Scientist: The target is methylated-DNA--[protein]-cysteine S-methyltransferase from Lacticaseibacillus.

Target sequence: MSYQYEFVDTNMGRFLLMSRADRLVYVGGPQSQLEDAREMLHLTDDAQFEANALAPGLVASFRTLLTGETTPMDPCLYAVHGTDFQQTVYEQLRAVPFGETRTYSQLAEAIGRPNSVRAVAHAVAQNPLLIVQPCHRIVPKAGGIGQYSGGRDLKRKLLDFEAGKCVDLPM

Starting minibinder: MEEIQRDIEELQDFAERNPQFQQALFIFEIEFEMFDPNEDVEDFARRFRNQFPGPEDRELFEEFMRLMRRFLRRYQHYHHHQ

A model of the two together, with the target as the first chain:
Amino acid sequence: MSYQYEFVDTNMGRFLLMSRADRLVYVGGPQSQLEDAREMLHLTDDAQFEANALAPGLVASFRTLLTGETTPMDPCLYAVHGTDFQQTVYEQLRAVPFGETRTYSQLAEAIGRPNSVRAVAHAVAQNPLLIVQPCHRIVPKAGGIGQYSGGRDLKRKLLDFEAGKCVDLPM
Amino acid sequence: MEEIQRDIEELQDFAERNPQFQQALFIFEIEFEMFDPNEDVEDFARRFRNQFPGPEDRELFEEFMRLMRRFLRRYQHYHHHQ
Repeated sequence: MSYQYEFVDTNMGRFLLMSRADRLVYVGGPQSQLEDAREMLHLTDDAQFEANALAPGLVASFRTLLTGETTPMDPCLYAVHGTDFQQTVYEQLRAVPFGETRTYSQLAEAIGRPNSVRAVAHAVAQNPLLIVQPCHRIVPKAGGIGQYSGGRDLKRKLLDFEAGKCVDLPM
Repeated sequence: MEEIQRDIEELQDFAERNPQFQQALFIFEIEFEMFDPNEDVEDFARRFRNQFPGPEDRELFEEFMRLMRRFLRRYQHYHHHQ
């Protein structure tokens, strides 16, 4: 299995992007290394990685998500690893609009599984595609911004940016 | 309400200063999603503690528990006066 990867510097920090067959399969935050992607995707030891080999369209499409465009990434440009339950969670996660947030309980209700909050929270934490699947928009009911696999500093930046852009969008 | 916000932020800051408690904080945040304001705080605290048998840093764990209980009690008080 051959995977392409690239570290992409953005106004929100550095991201690790990984693709297979010209589709994004992993987006990690500033501290991510290839081994984190290998673990997340359950890759075998014989997986091959090609540096700086992402299709230019994938990087460009990813960068658009950080400019305040409200249009989601074309589903043909990524492939989501996960169980059927995780896929259900990620579908609703992708539906959370730019500039909005939801609690874990609200996400569980949205998928019709209000009694599965723990399982929903674990699925959100296992999100392999930061930004593309906007898990930074899920916040704890208790308050604050909560936890984020890309780090709390990145989550704060993303939420602050989206809050300003949300004010500028039609309501 | 400002007290409640400061309480949760203090718990989050505690876990930031003590990274071994990041998992405990995550578990608390998830369990709080299901917290009934009429529930006994000590019943919640007991169920939460049972997820961490034999904590390595007992004094710090008890400080985490103190901050968590303070948040829960003030949250309940606020919601009972709504």

All structures and binding outcomes here are computed predictions, not measurements.

What happens when the binder takes the swaps Phe26Arg, Phe32Leu, Phe35Tyr and Phe71Tyr?

Colleague: That candidate ranks far lower, so the start remains our reference, the design each candidate is built on and compared with. In binder helix 2, Arg26 loses the contact with target Ala121, and Leu32 keeps target Ala142 but loses Lys141. Tyr35, in a loop, makes no lasting contact, while Tyr71 in helix 4 adds a hydrogen bond to the target's Ala142 backbone. Lost aromatic packing may outweigh that bond, though no swap is isolated.

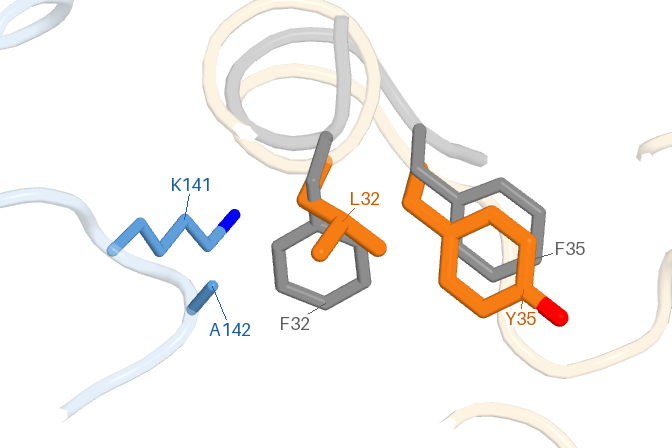
Phe32Leu and Phe35Tyr near target Lys141 and Ala142, with old side chains gray, new ones orange and target residues blue. Here and below, any dashes link polar atoms that lie close in one sampled model; the text goes by what most predictions agree on, which may be fewer bonds.

Scientist: How about Leu25Phe, Phe26Tyr, Glu29Gln and Phe32Tyr, all in helix 2?

Colleague: Predicted affinity decreases sharply. Phe25 loses a faint touch on target Gln147, and Tyr26 moves from target Ala121 to Gln147. Gln29 gains a hydrogen bond to the target's Gly143 backbone as binder Gln12 loses its own, and Tyr32 keeps the old packing. These exchanges don't clearly explain so large a drop.

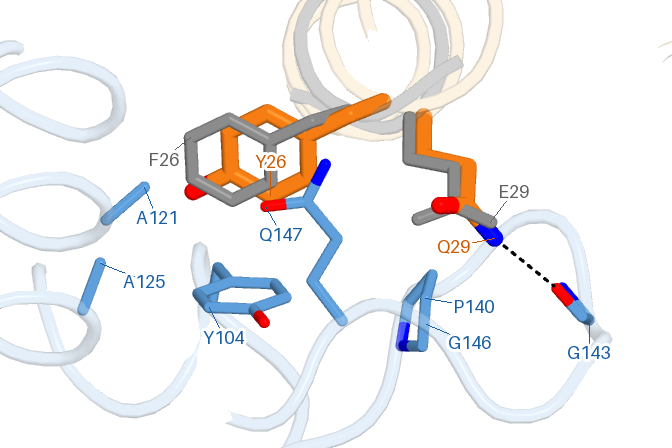
Glu29Gln and Phe26Tyr, with target residues including Ala121, Pro140, Gly143 and Gln147.

Scientist: And Glu29Ala, Ile30Val, Glu33Lys and Phe71Tyr?

Colleague: This is a much poorer predicted binder, with no reliable placement on the target. In the reference, binder Glu33 lies against target Tyr104, Val117 and Lys141, hydrogen bonding to the Ser105 side chain and the backbones of Ser105 and Lys141. Lysine's side chain cannot accept hydrogen bonds, making that swap a plausible suspect among the four.

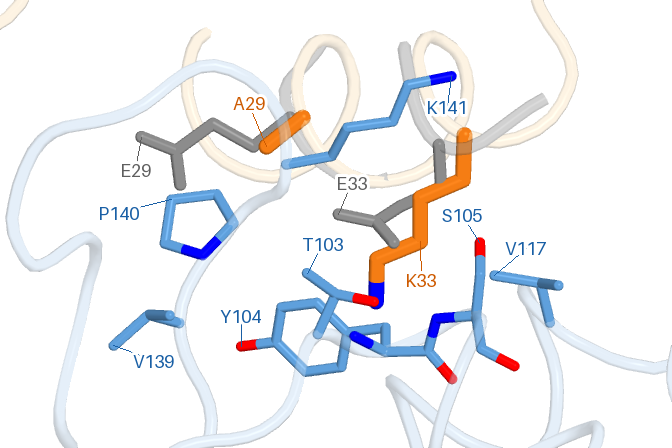
Glu33Lys and Glu29Ala laid onto the reference pose, near target Tyr104, Ser105, Pro140 and Lys141.

Scientist: What does Gln12Glu do in helix 1?

Colleague: It ranks higher and becomes the reference. Gln12 hydrogen bonds to the target's Gly143 backbone. Glu12 instead bonds to the backbones of target Ile145 and Gly146, rests against Gly144 and Arg152, and forms a salt bridge with that arginine. A carboxylate probably suits this spot because it can accept bonds from the loop's backbone amides while pairing with a positive charge.

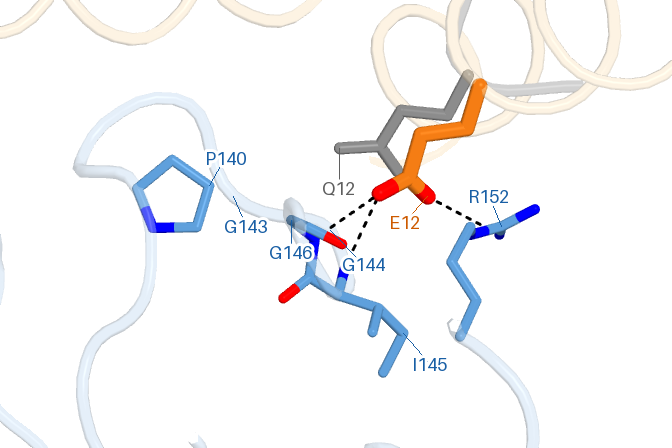
Gln12Glu beside target Gly143, Gly144, Ile145, Gly146 and Arg152.

Scientist: With Glu12 carried forward, what about Asp36Pro?

Colleague: Predicted affinity decreases. Neither residue at this binder loop position holds a contact with the target, so the contacts offer no explanation. Proline restricts the backbone and might distort the loop following helix 2.

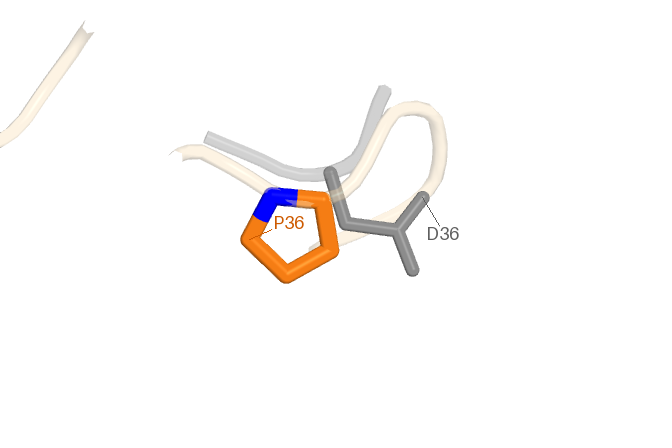
Asp36Pro, with no target residue near enough to draw.

Scientist: And Glu10Ala in helix 1?

Colleague: The ranking is about level, and the reference keeps Glu10. Neither side chain engages the target, which may explain the tolerance. Binder Glu12 loses its bond to the target's Gly146 backbone without evident cost.

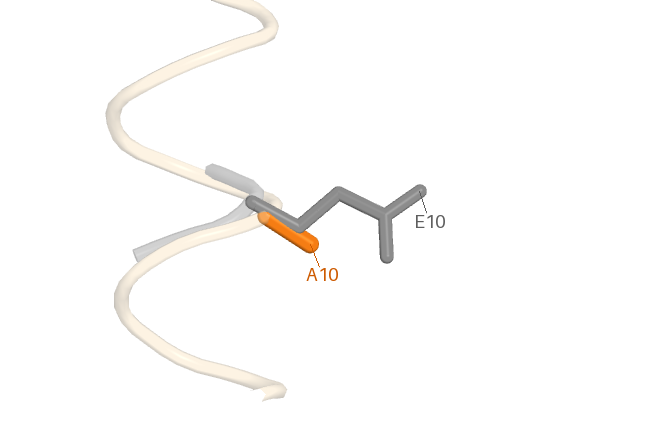
Glu10Ala, with no target residue within drawing range.

Scientist: What if the swap is Glu16Asp?

Colleague: Predicted affinity is essentially unchanged, so it isn't adopted. The shorter acid in helix 1 still forms the salt bridge with target Arg152, and binder Gln22 gains a hydrogen bond to that arginine. Either length seems able to present the charge.

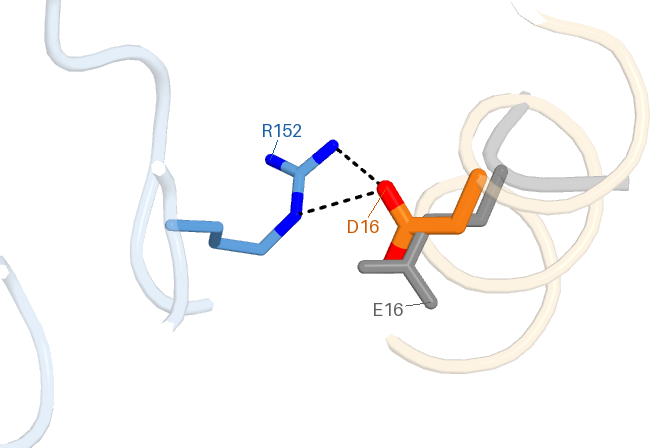
Glu16Asp beside target Arg152.

Scientist: How does Ile30Val fare?

Colleague: It ranks about the same, leaving the reference in place. Valine is one carbon smaller, yet still sits against target Arg118 and Ala121 from helix 2. That extra carbon apparently adds little.

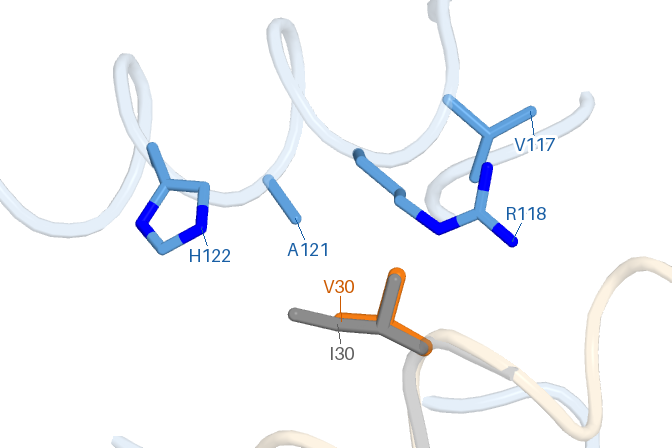
Ile30Val facing target Val117, Arg118, Ala121 and His122.

Scientist: What comes of Ile8Leu, Glu12Arg, Leu25Phe and Phe26Asp together?

Colleague: The candidate ranks far lower. Arg12 gives up the backbone bonds and brings positive charge near target Arg152, and binder Glu16 loses its salt bridge too. Asp26 only grazes target Gln147, where phenylalanine covers Ala121 and Gln147. Leu8 loses target Gly144, and Phe25 has no stable partner. Repulsion and reduced packing probably both contribute.

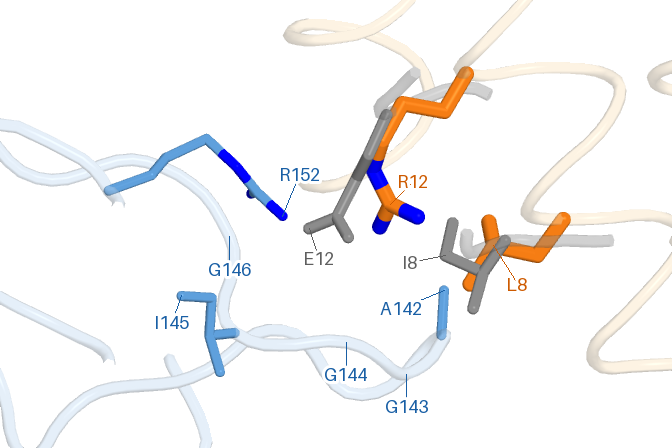
Glu12Arg and Ile8Leu near target Ala142 through Gly146 and Arg152.

Scientist: And Phe32Lys alone?

Colleague: Predicted affinity decreases steeply. The binder's Phe32 ring lies against target Lys141 and Ala142, whereas lysine hydrogen bonds to the backbones of Lys141 and Gly143. Binder Ile8 and Phe71 also lose target Ala142, although binder Tyr75 picks it up. The ring seems to organize a nonpolar cluster around that alanine, which the new polar bonds don't replace.

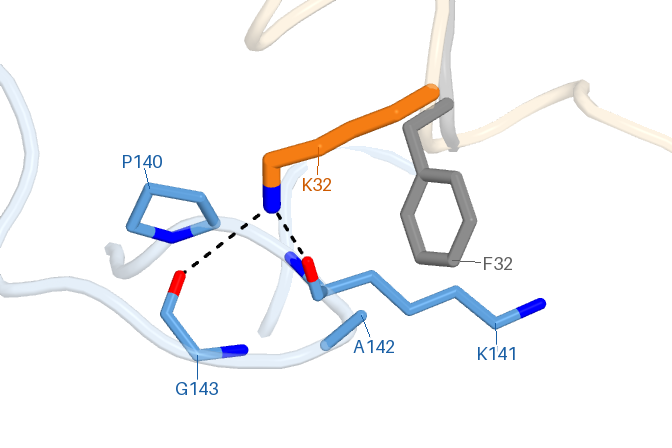
Phe32Lys beside target Pro140, Lys141, Ala142 and Gly143.

Scientist: What about Glu12Tyr, Glu16Tyr, Phe32Asn and Tyr75Trp?

Colleague: That makes a far poorer predicted binder, too uncertain in position for new contacts to be read. It removes both acids that pair with target Arg152, along with the Phe32 ring. Those losses are likelier causes than the change to binder Tyr75 in helix 4, which only brushes target Lys141.

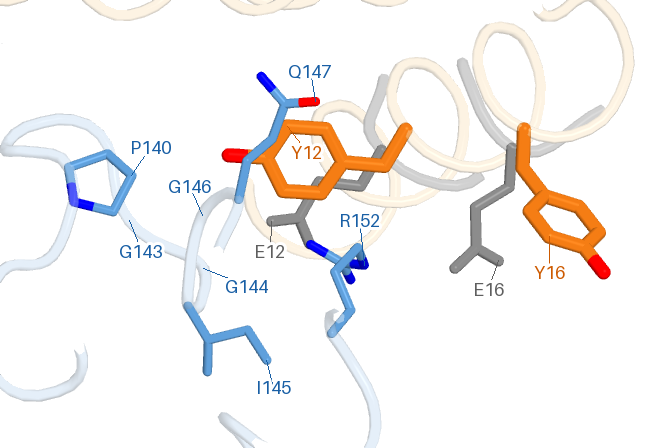
Glu12Tyr and Glu16Tyr, with target residues including Ile145, Gly146 and Arg152.

Scientist: How does Phe26Trp compare?

Colleague: It is a comparable predicted binder, so Phe26 stays. Tryptophan retains target Ala121 and Gln147 and reaches Tyr104, which binder Ile30 now touches as well. There appears to be room for a bigger ring, but the added contact brings no clear benefit.

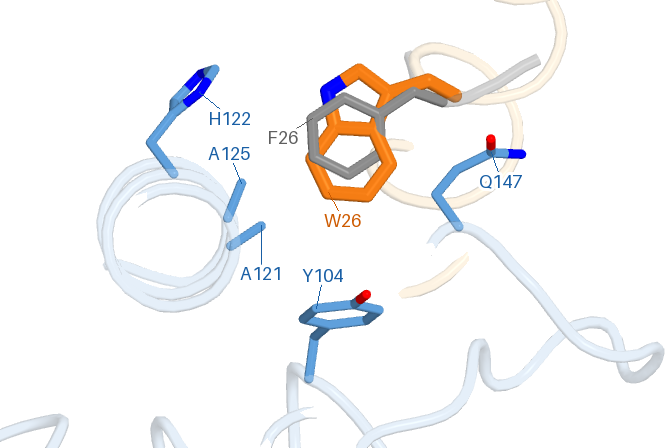
Phe26Trp among target Tyr104, Ala121, His122, Ala125 and Gln147.

Scientist: What about combining Glu16Asp, Ile30Val, Met34Val and Phe71Tyr?

Colleague: Predicted affinity increases, and all four swaps enter the reference. Asp16 and Val30 preserve their predecessors' contacts, and binder Gln22 again bonds to target Arg152. Val34, in helix 2, keeps target Val117 but loses Arg118. Tyr71 still rests on target Ala142 and adds a hydrogen bond to its backbone, as a hydroxyl allows. The gain comes despite binder Arg47 approaching the like-charged target Arg118.

Since the first two swaps are neutral alone, Val34, Tyr71 or the combination may be responsible. Tyr71 also appears in two much poorer candidates, so it guarantees nothing.

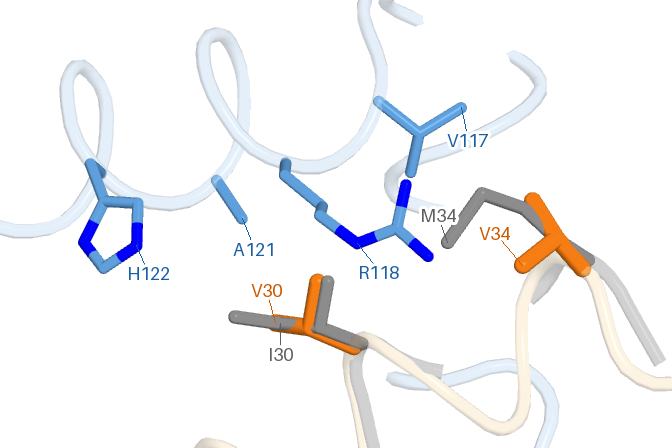
Ile30Val and Met34Val facing target Val117, Arg118, Ala121 and His122.

Scientist: From there, what do Ile8Val, Leu25Ala, Glu33Thr and Val34Ile do?

Colleague: This candidate ranks lower. Thr33 retains only target Val117, losing the Tyr104 contact and the hydrogen bonds to Ser105 and Lys141, while Val8 loses target Gly144. Ala25 settles against target Gln147, Ile34 reaches target Arg118, and binder Glu29 bonds to the Gln147 backbone. These gains may only partly offset the loss of Glu33's network.

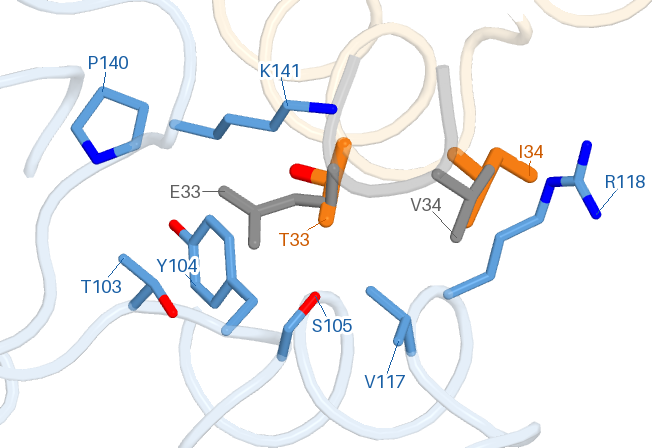
Glu33Thr and Val34Ile near target Tyr104, Ser105, Val117, Arg118 and Lys141.

Scientist: And Ile8Ser in helix 1?

Colleague: It is a poorer predicted binder. Isoleucine spans target Ala142, Gly143 and Gly144, while serine lies against only Gly143 and hydrogen bonds to the Gly144 backbone. Covering this loop with a bulky nonpolar side chain seems worth more than that bond.

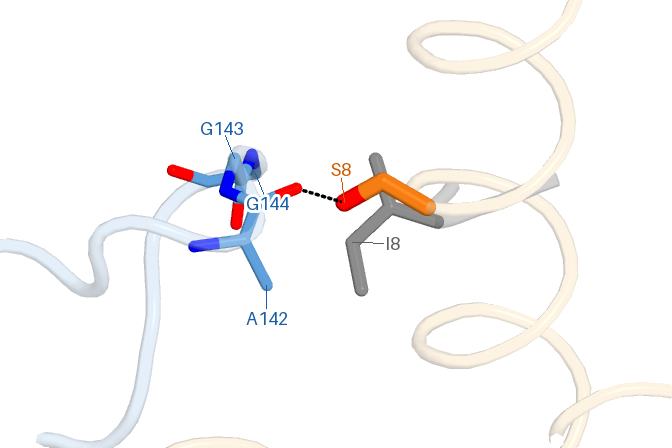
Ile8Ser beside target Ala142, Gly143 and Gly144.

Scientist: What does Glu12Arg do by itself?

Colleague: Predicted affinity decreases greatly. Arg12 still touches target Arg152, but the salt bridge and backbone bonds vanish, and its positive charge sits near target Arg152 and Arg156. Binder Ile8 loses target Gly144, and binder Gln22 loses its bond to Arg152. This isolated swap supports the inference that the site favors an acid.

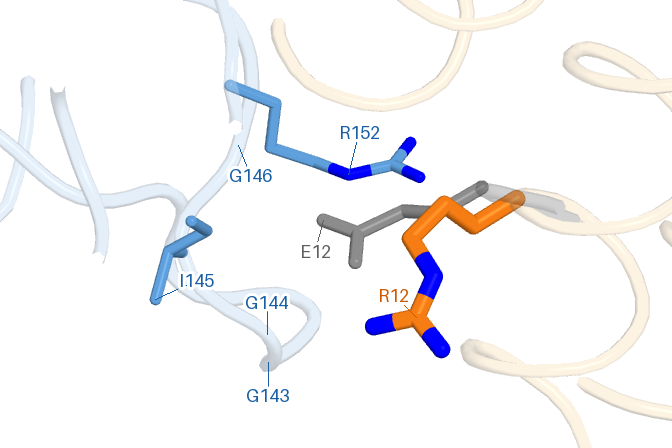
Glu12Arg beside target Gly143 through Gly146 and Arg152.

Scientist: How about Ile8Val, Glu29Val, Glu33Gln and Val34Pro?

Colleague: It ranks far lower, and no dependable bound arrangement emerges. In the reference, binder Glu29 meets target Pro140 and binder Val34 meets target Val117. Proline could disturb helix 2 right beside position 33, where glutamine removes the charge and alters hydrogen bonding. The individual effects can't be separated.

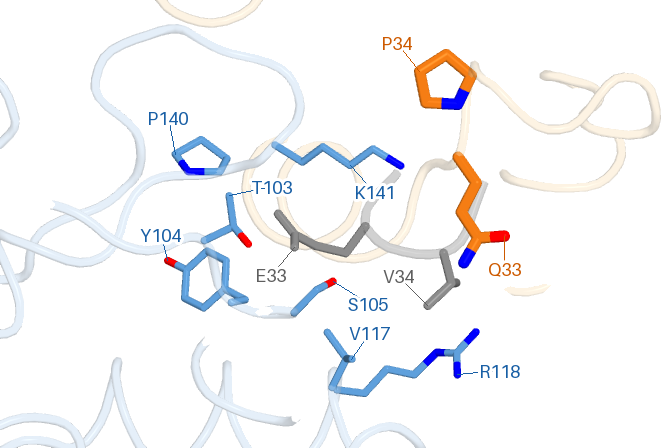
Glu33Gln and Val34Pro laid onto the reference pose, near target Tyr104, Ser105, Val117 and Lys141.

Scientist: Which design is best overall?

Colleague: The one carrying Gln12Glu, Glu16Asp, Ile30Val, Met34Val and Phe71Tyr. It ranks far higher than the start, and its interface is predicted with confidence.

Final sequence: MEEIQRDIEELEDFADRNPQFQQALFIFEVEFEVFDPNEDVEDFARRFRNQFPGPEDRELFEEFMRLMRRYLRRYQHYHHHQ

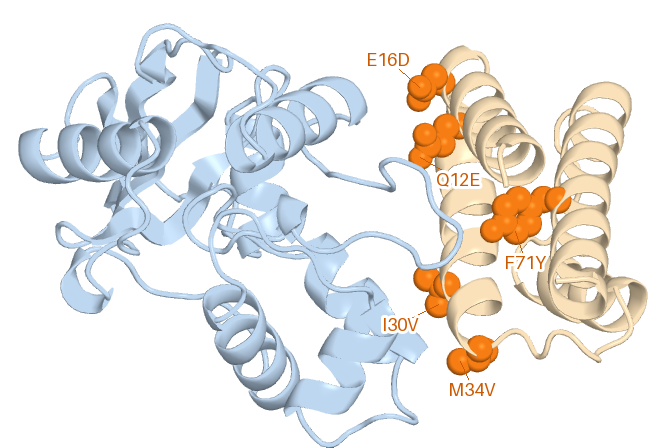
The whole final complex, with the target pale blue, the binder pale orange and side chains that differ from the start as orange spheres.

Scientist: So what does this target want from a binder?

Colleague: The predictions favor acids facing target Arg152: glutamate at binder position 12, where it also bonds to the target's loop backbone, and either acid at 16. They favor nonpolar bulk around target Ala142 from binder Ile8 and Phe32, with tyrosine at 71 a possible help.

Along helix 2, they favor keeping Glu33 for its bonds to target Ser105 and Lys141, though it is never changed alone. Binder Glu31 pairs with target Arg118, but its importance is untested. Position 26 accepts phenylalanine or tryptophan, 30 accepts isoleucine or valine, and valine at 34 fits against target Val117.

They disfavor arginine at 12, serine at 8, lysine at 32 and proline at 36. Around target Ala142 in particular, trading nonpolar packing for new hydrogen bonds lowers predicted affinity.